Nanobody mutations against a glutaredoxin-like protein

The starting design is a 123-residue nanobody that sits across helices, strands and loops of its target, a glutaredoxin-like protein from Saccharomycetales.

Starting nanobody: QVQLQESGGGLVQAGSSLRLACAATGSGLRIHKMGWYRQAPGKQRGMVAIIFSDGSTYYADSVKGRFTISRDNAKNTVYLQMNSLKPEDTATYYCHAFIDNTGSTVPEVKDYWGQGTQVTVSS

Target: MRISQYLLKSVTFYTRPQCGLCGTAKTNLMAAGKTVPFDYKEVNIDEPENKEFYDLYAFDVPVMKFEDGSSEKIVMHRITTEQAIETLNSL

Predicted starting complex, target first:
Amino acid sequence: MRISQYLLKSVTFYTRPQCGLCGTAKTNLMAAGKTVPFDYKEVNIDEPENKEFYDLYAFDVPVMKFEDGSSEKIVMHRITTEQAIETLNSL
Amino acid sequence: QVQLQESGGGLVQAGSSLRLACAATGSGLRIHKMGWYRQAPGKQRGMVAIIFSDGSTYYADSVKGRFTISRDNAKNTVYLQMNSLKPEDTATYYCHAFIDNTGSTVPEVKDYWGQGTQVTVSS
Repeated sequence: MRISQYLLKSVTFYTRPQCGLCGTAKTNLMAAGKTVPFDYKEVNIDEPENKEFYDLYAFDVPVMKFEDGSSEKIVMHRITTEQAIETLNSL
Repeated sequence: QVQLQESGGGLVQAGSSLRLACAATGSGLRIHKMGWYRQAPGKQRGMVAIIFSDGSTYYADSVKGRFTISRDNAKNTVYLQMNSLKPEDTATYYCHAFIDNTGSTVPEVKDYWGQGTQVTVSS
């Protein structure tokens, strides 16, 4: 079975250590996945290989990039489960 | 439609100053942050300076003490004052903005990039 074909939607969660908002946002996002499935990717922007994302997002984490291959939406700082579901469905 | 327009680049000698401007045009803009990034040939684009809606500023280490970012809220314009320019500052300078999506119930942002302005610093 090719799970990536069934999960055409993905969310990349940009985070860093000691991020006060990141835990709650992640919890709410993962709960949304029970309603609208998506492929979850996590990026620690403090890792050296992730410099380009550090340069963009270091002061805005968590940053959540929702994608379906043709569309992209960016939500940052906070998200409720209901907002995550709405964002996934709007792709 | 949102547009970012840079101005103020040029060719100068080392030790000189330049002032870049970036104006965001559009109706009803709620700008979360604006800033300057630069890219020299063969390098990745890197952050130079950013300013948030609350006035907080952040700078790359290589420009601290020499560059100053400021904002004119009435004109939705940010400025980068670049003093004591060095040949290493030679790059294309890009304006970037995160602008909130007004009228949405989802806290979505969109990012916008300018076309870039060349700064060349000769020895």

All structures and binding outcomes here are computed, and none has been tested experimentally. Numbering is sequential along each chain, not an antibody scheme.

The nanobody's CDR1 residues H32 and K33 meet target D60, while CDR2 residues I50, F52 and Y58 gather around target F59. Framework residues Y37, M47 and W113 cover target D55 and L56. CDR3 runs beside the target strand from K73 to M76 and reaches the helix carrying Q83 and E86. Each variant mutates the baseline, meaning the best nanobody so far.

Claim: P to G at position 107 makes a better binder. Agree or disagree?

Prediction: Agree, it binds far better. This CDR3 position gives up packing against target Q83 and forms a backbone hydrogen bond with target M76. Proline has no amide hydrogen and restricts the backbone, so removing it probably lets the loop pair with the strand. This variant becomes the baseline.

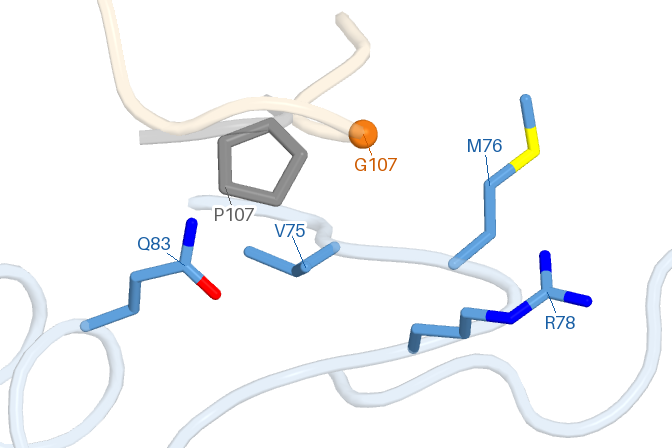
P to G at position 107 near target M76 and Q83, with the old side chain gray, the new residue orange and the target blue. Throughout, dashed lines are the polar contacts of just the one model drawn; the description keeps to bonds found in a majority of the models.

Better, worse or tie: which describes Y to P at position 58 with G to D at position 107?

Prediction: Worse. Nanobody P58 still touches target F59, and D107 keeps the backbone bond to target M76, but nanobody I50 loses contact with F59. Proline may distort CDR2, though either mutation could be responsible.

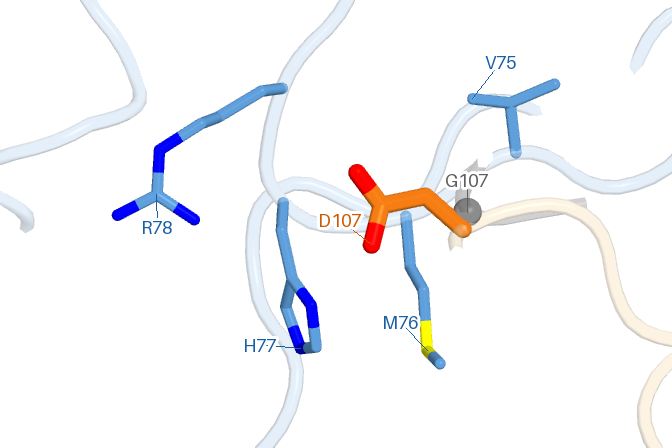
G to D at position 107, beside target V75, M76, H77 and R78.

Is H to Y at position 32 harmful or helpful?

Prediction: Very harmful, apparently. Like histidine, tyrosine hydrogen-bonds to target D60 and rests against M76, and it adds contacts with target H77. The contacts do not explain so large a loss.

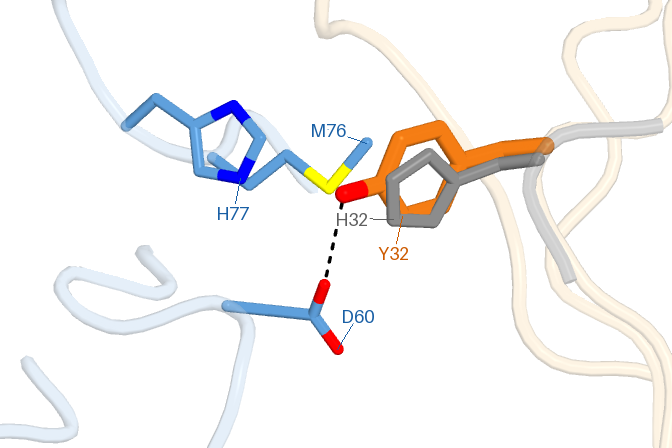
H to Y at position 32, with target D60, M76 and H77.

Claim: E to G at position 108 improves on the baseline. Agree or disagree?

Prediction: Disagree; it binds far worse. The glutamate lies against target K73 and V75 and forms a salt bridge with K73. Glycine only grazes target I74, and the neighboring backbone bond to target M76 disappears. Consecutive glycines may leave CDR3 too flexible to hold the strand.

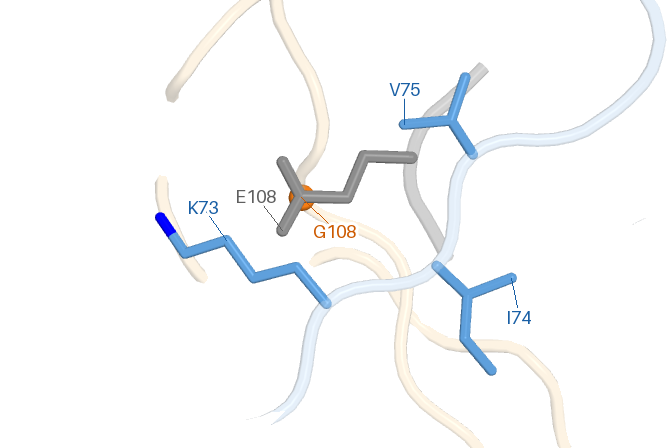
E to G at position 108, alongside target K73, I74 and V75.

How would you tag D to E at position 111: better, worse or tie?

Prediction: Better. Both acids sit near the like charge of target E72, but glutamate also packs against and hydrogen-bonds to target Y57, and forms a salt bridge with target K65. Its extra methylene probably supplies the reach from CDR3. The mutation joins the baseline.

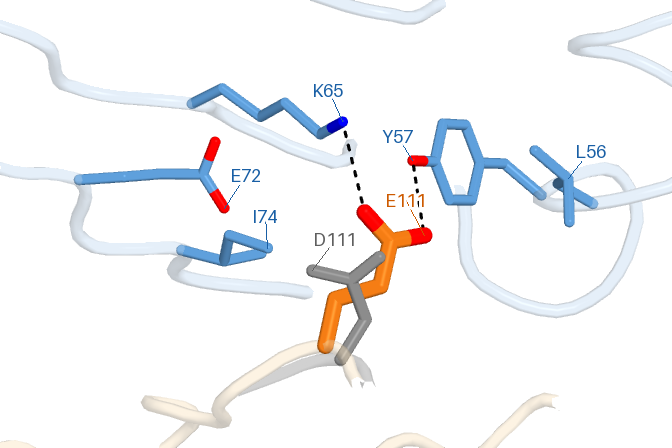
D to E at position 111, among target Y57, K65 and E72.

Is K to T at position 33, together with Y to A at position 58, harmful or helpful?

Prediction: Very harmful, apparently. In the baseline, the lysine pairs with target D60 and hydrogen-bonds to the backbone of target L56, while the tyrosine leans on target F59. Shorter side chains plausibly forfeit these contacts, but the variant cannot be placed reliably on the target, and neither mutation is tested alone.

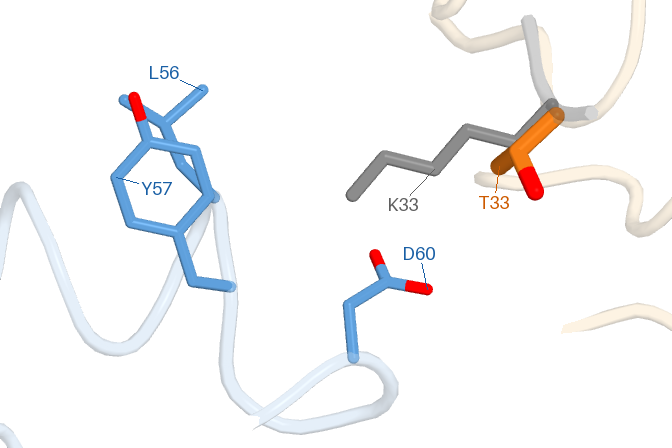
K to T at position 33, overlaid on the baseline's pose near target L56, Y57 and D60.

Claim: H to M at position 32 with T to I at position 105 beats the baseline. Agree or disagree?

Prediction: Disagree; it binds worse. Methionine loses the hydrogen bond to target D60 and scarcely reaches M76. In CDR3, isoleucine settles against target E86 and T87, whereas threonine only brushes Q83. The CDR1 loss may outweigh the new packing, but the effects cannot be separated.

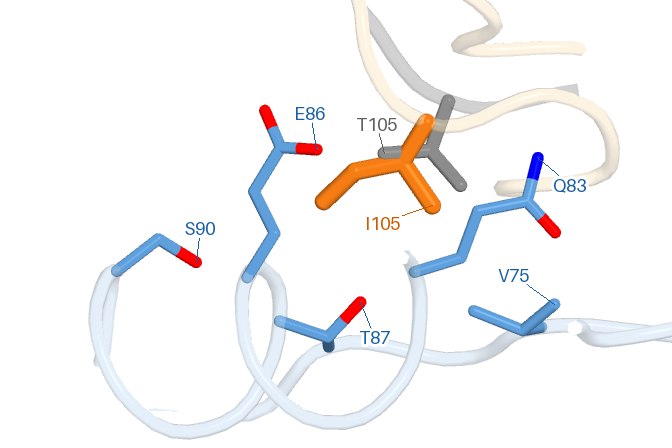
T to I at position 105, near target Q83, E86 and T87.

Better, worse or tie for F to L at position 52?

Prediction: Worse. Phenylalanine packs against target F59, which leucine hardly touches. Nanobody E111 also loses its hydrogen bond to target Y57. A broad aromatic ring probably covers F59 better than a smaller, branched side chain does.

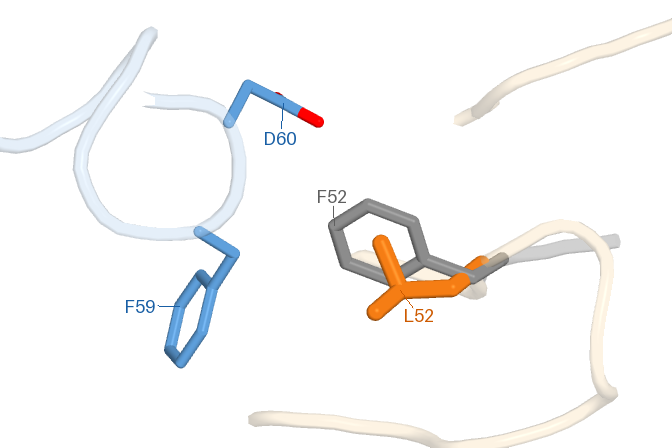
F to L at position 52, beside target F59 and D60.

Is F to L at position 98 harmful or helpful?

Prediction: Neither, apparently. This CDR3 phenylalanine contacts target Y57, D60 and M76, while leucine merely skims the last two. Added packing elsewhere, by nanobody I50 and E108, may compensate. The baseline stays.

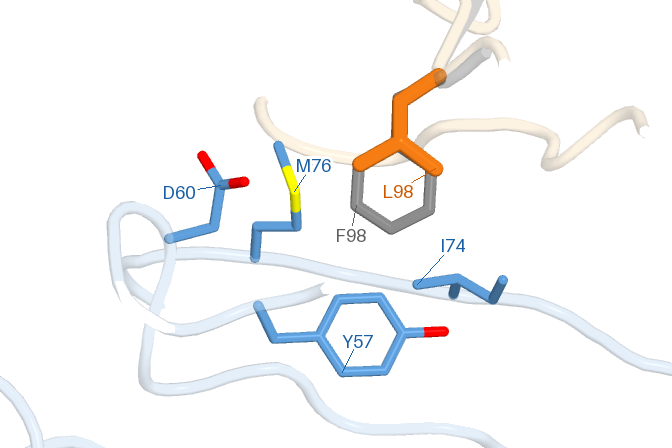
F to L at position 98, with target Y57, D60 and M76.

Claim: F to R at position 52 with Y to E at position 58 makes a better binder. Agree or disagree?

Prediction: Disagree; it binds far worse. Both new residues still touch target F59, and arginine adds a salt bridge to target D60, but nanobody E111 loses its bonds to target Y57 and K65. Charged groups are probably poor substitutes for aromatic rings around the nonpolar F59, though each mutation's share is unknown.

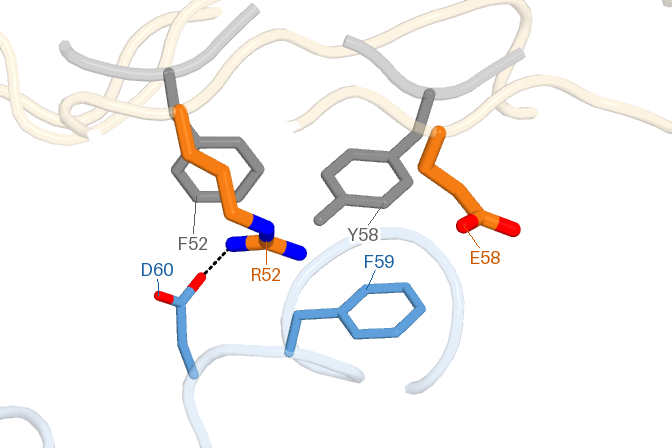
F to R at position 52 and Y to E at position 58, with target F59 and D60.

Which tag fits F to M at position 98 with G to L at position 107: better, worse or tie?

Prediction: Better. Methionine keeps phenylalanine's contacts with target Y57 and M76, though not D60. Leucine preserves the backbone bond to target M76 and adds packing against M76 and H77. A closer nonpolar fit may explain the gain, which belongs to the pair. Both mutations enter the baseline.

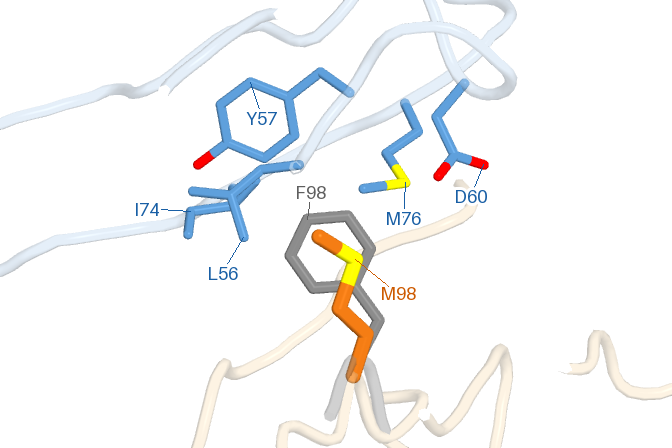
F to M at position 98, among target Y57, D60 and M76.

Is T to P at position 105 harmful or helpful?

Prediction: Neither, apparently. A backbone hydrogen bond to target Q83 gives way to a faint touch, suggesting that this bond contributes little. The baseline keeps threonine.

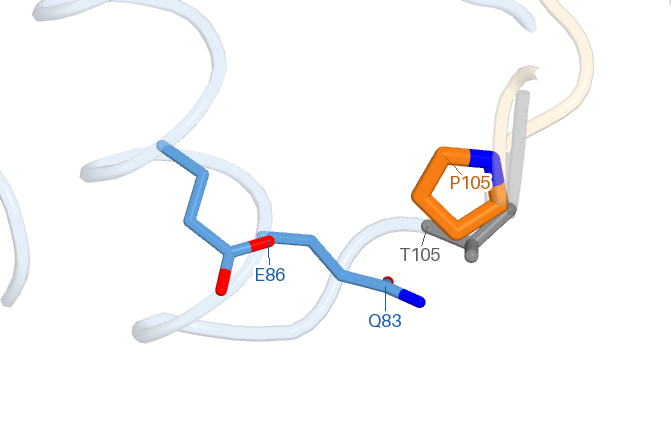
T to P at position 105, near target Q83 and E86.

Claim: E to H at position 111 improves binding. Agree or disagree?

Prediction: Disagree; it is about equal. Histidine trades contact with target I74 for L56 but retains the packing and hydrogen bond with Y57. Reaching that tyrosine seems to matter more than carrying a negative charge. Glutamate stays.

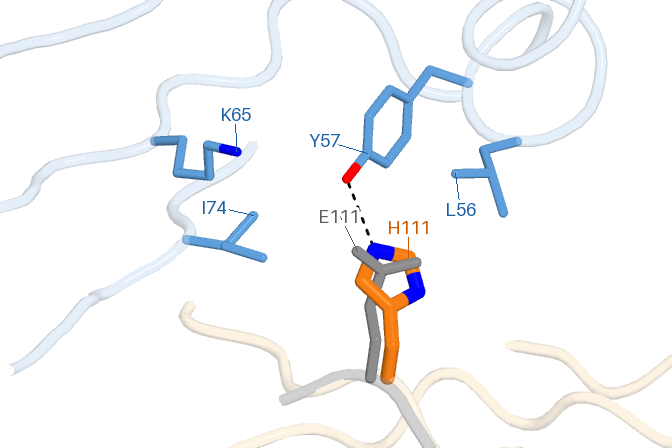
E to H at position 111, with target L56, Y57 and I74.

Better, worse or tie for L to R at position 107?

Prediction: Tie. Arginine no longer rests on target H77, but it keeps the backbone bond and packing with M76, which may be enough. The baseline is unchanged.

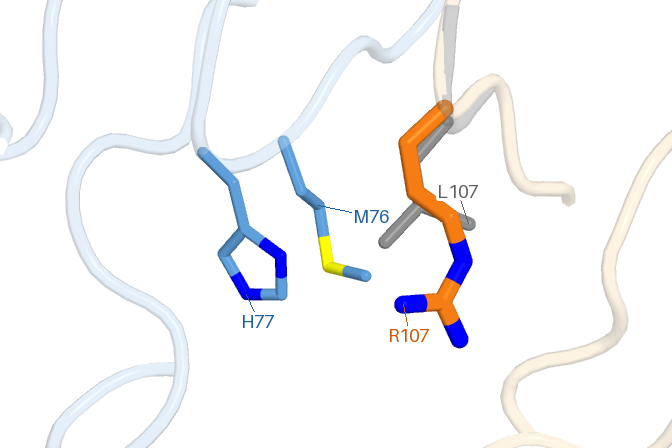
L to R at position 107, beside target M76 and H77.

Is L to Y at position 107 harmful or helpful?

Prediction: Neither, apparently. Tyrosine reproduces leucine's contacts with target M76 and H77, and leucine stays. As in the previous two variants, the salt bridge from nanobody E108 to target K73 vanishes without evident cost, so that bridge alone is unlikely to explain glycine's poor result at 108.

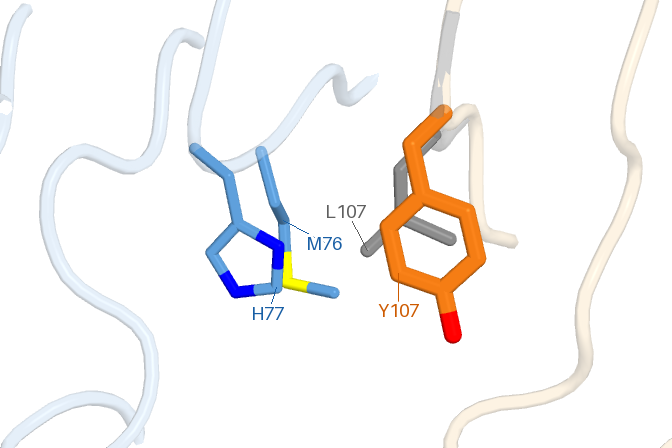
L to Y at position 107, beside target M76 and H77.

Claim: H to W at position 96 beats the baseline. Agree or disagree?

Prediction: Disagree; it binds worse. Either ring, at the base of CDR3, touches target L56. With tryptophan, nanobody Y58 gains contacts with target D55, but nanobody Y37 loses its hold on both D55 and L56. The bulkier ring may crowd that framework tyrosine away.

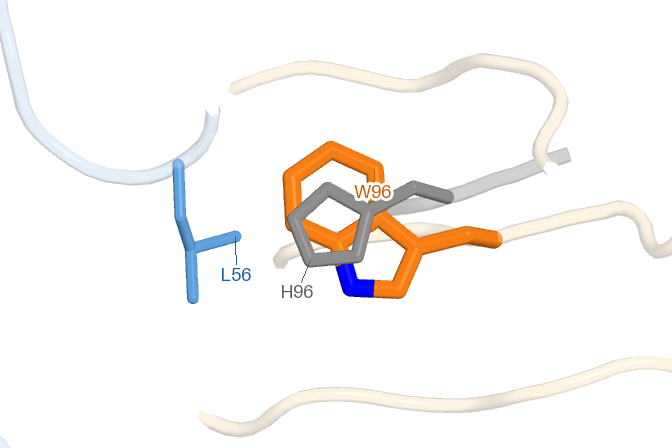
H to W at position 96, next to target L56.

The best design overall carries F to M at position 98, P to L at position 107 and D to E at position 111. It is predicted to bind far better than the start, with a confidently modeled interface.

Final nanobody: QVQLQESGGGLVQAGSSLRLACAATGSGLRIHKMGWYRQAPGKQRGMVAIIFSDGSTYYADSVKGRFTISRDNAKNTVYLQMNSLKPEDTATYYCHAMIDNTGSTVLEVKEYWGQGTQVTVSS

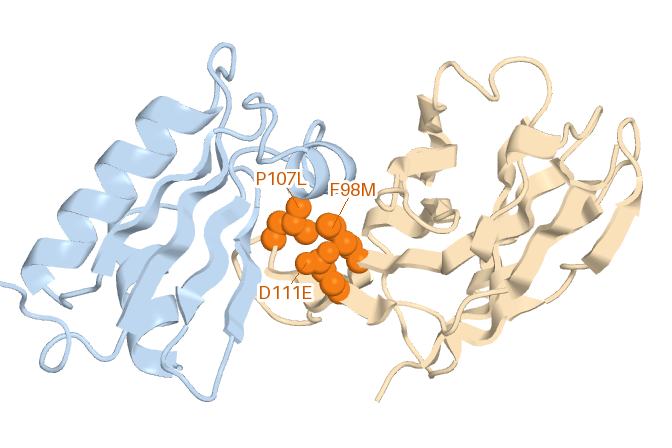
The final complex, with the target pale blue, the nanobody pale orange and the mutated side chains as orange spheres.

Against this target, the predictions favor a CDR3 whose backbone pairs with target M76 and I74 through positions 107 and 109. Leucine, arginine and tyrosine serve about equally at 107. Position 111 suits a polar side chain that reaches target Y57, such as glutamate or histidine, and position 98 accepts several nonpolar residues. Elsewhere, the predictions favor keeping nanobody H32 and K33 at target D60, aromatic residues at 52 and 58 around target F59, and nanobody Y37 against target D55 and L56.

They argue against proline at 107, glycine in place of glutamate at 108, tyrosine at 32, leucine at 52, tryptophan at 96, and a charged pair replacing the CDR2 aromatics.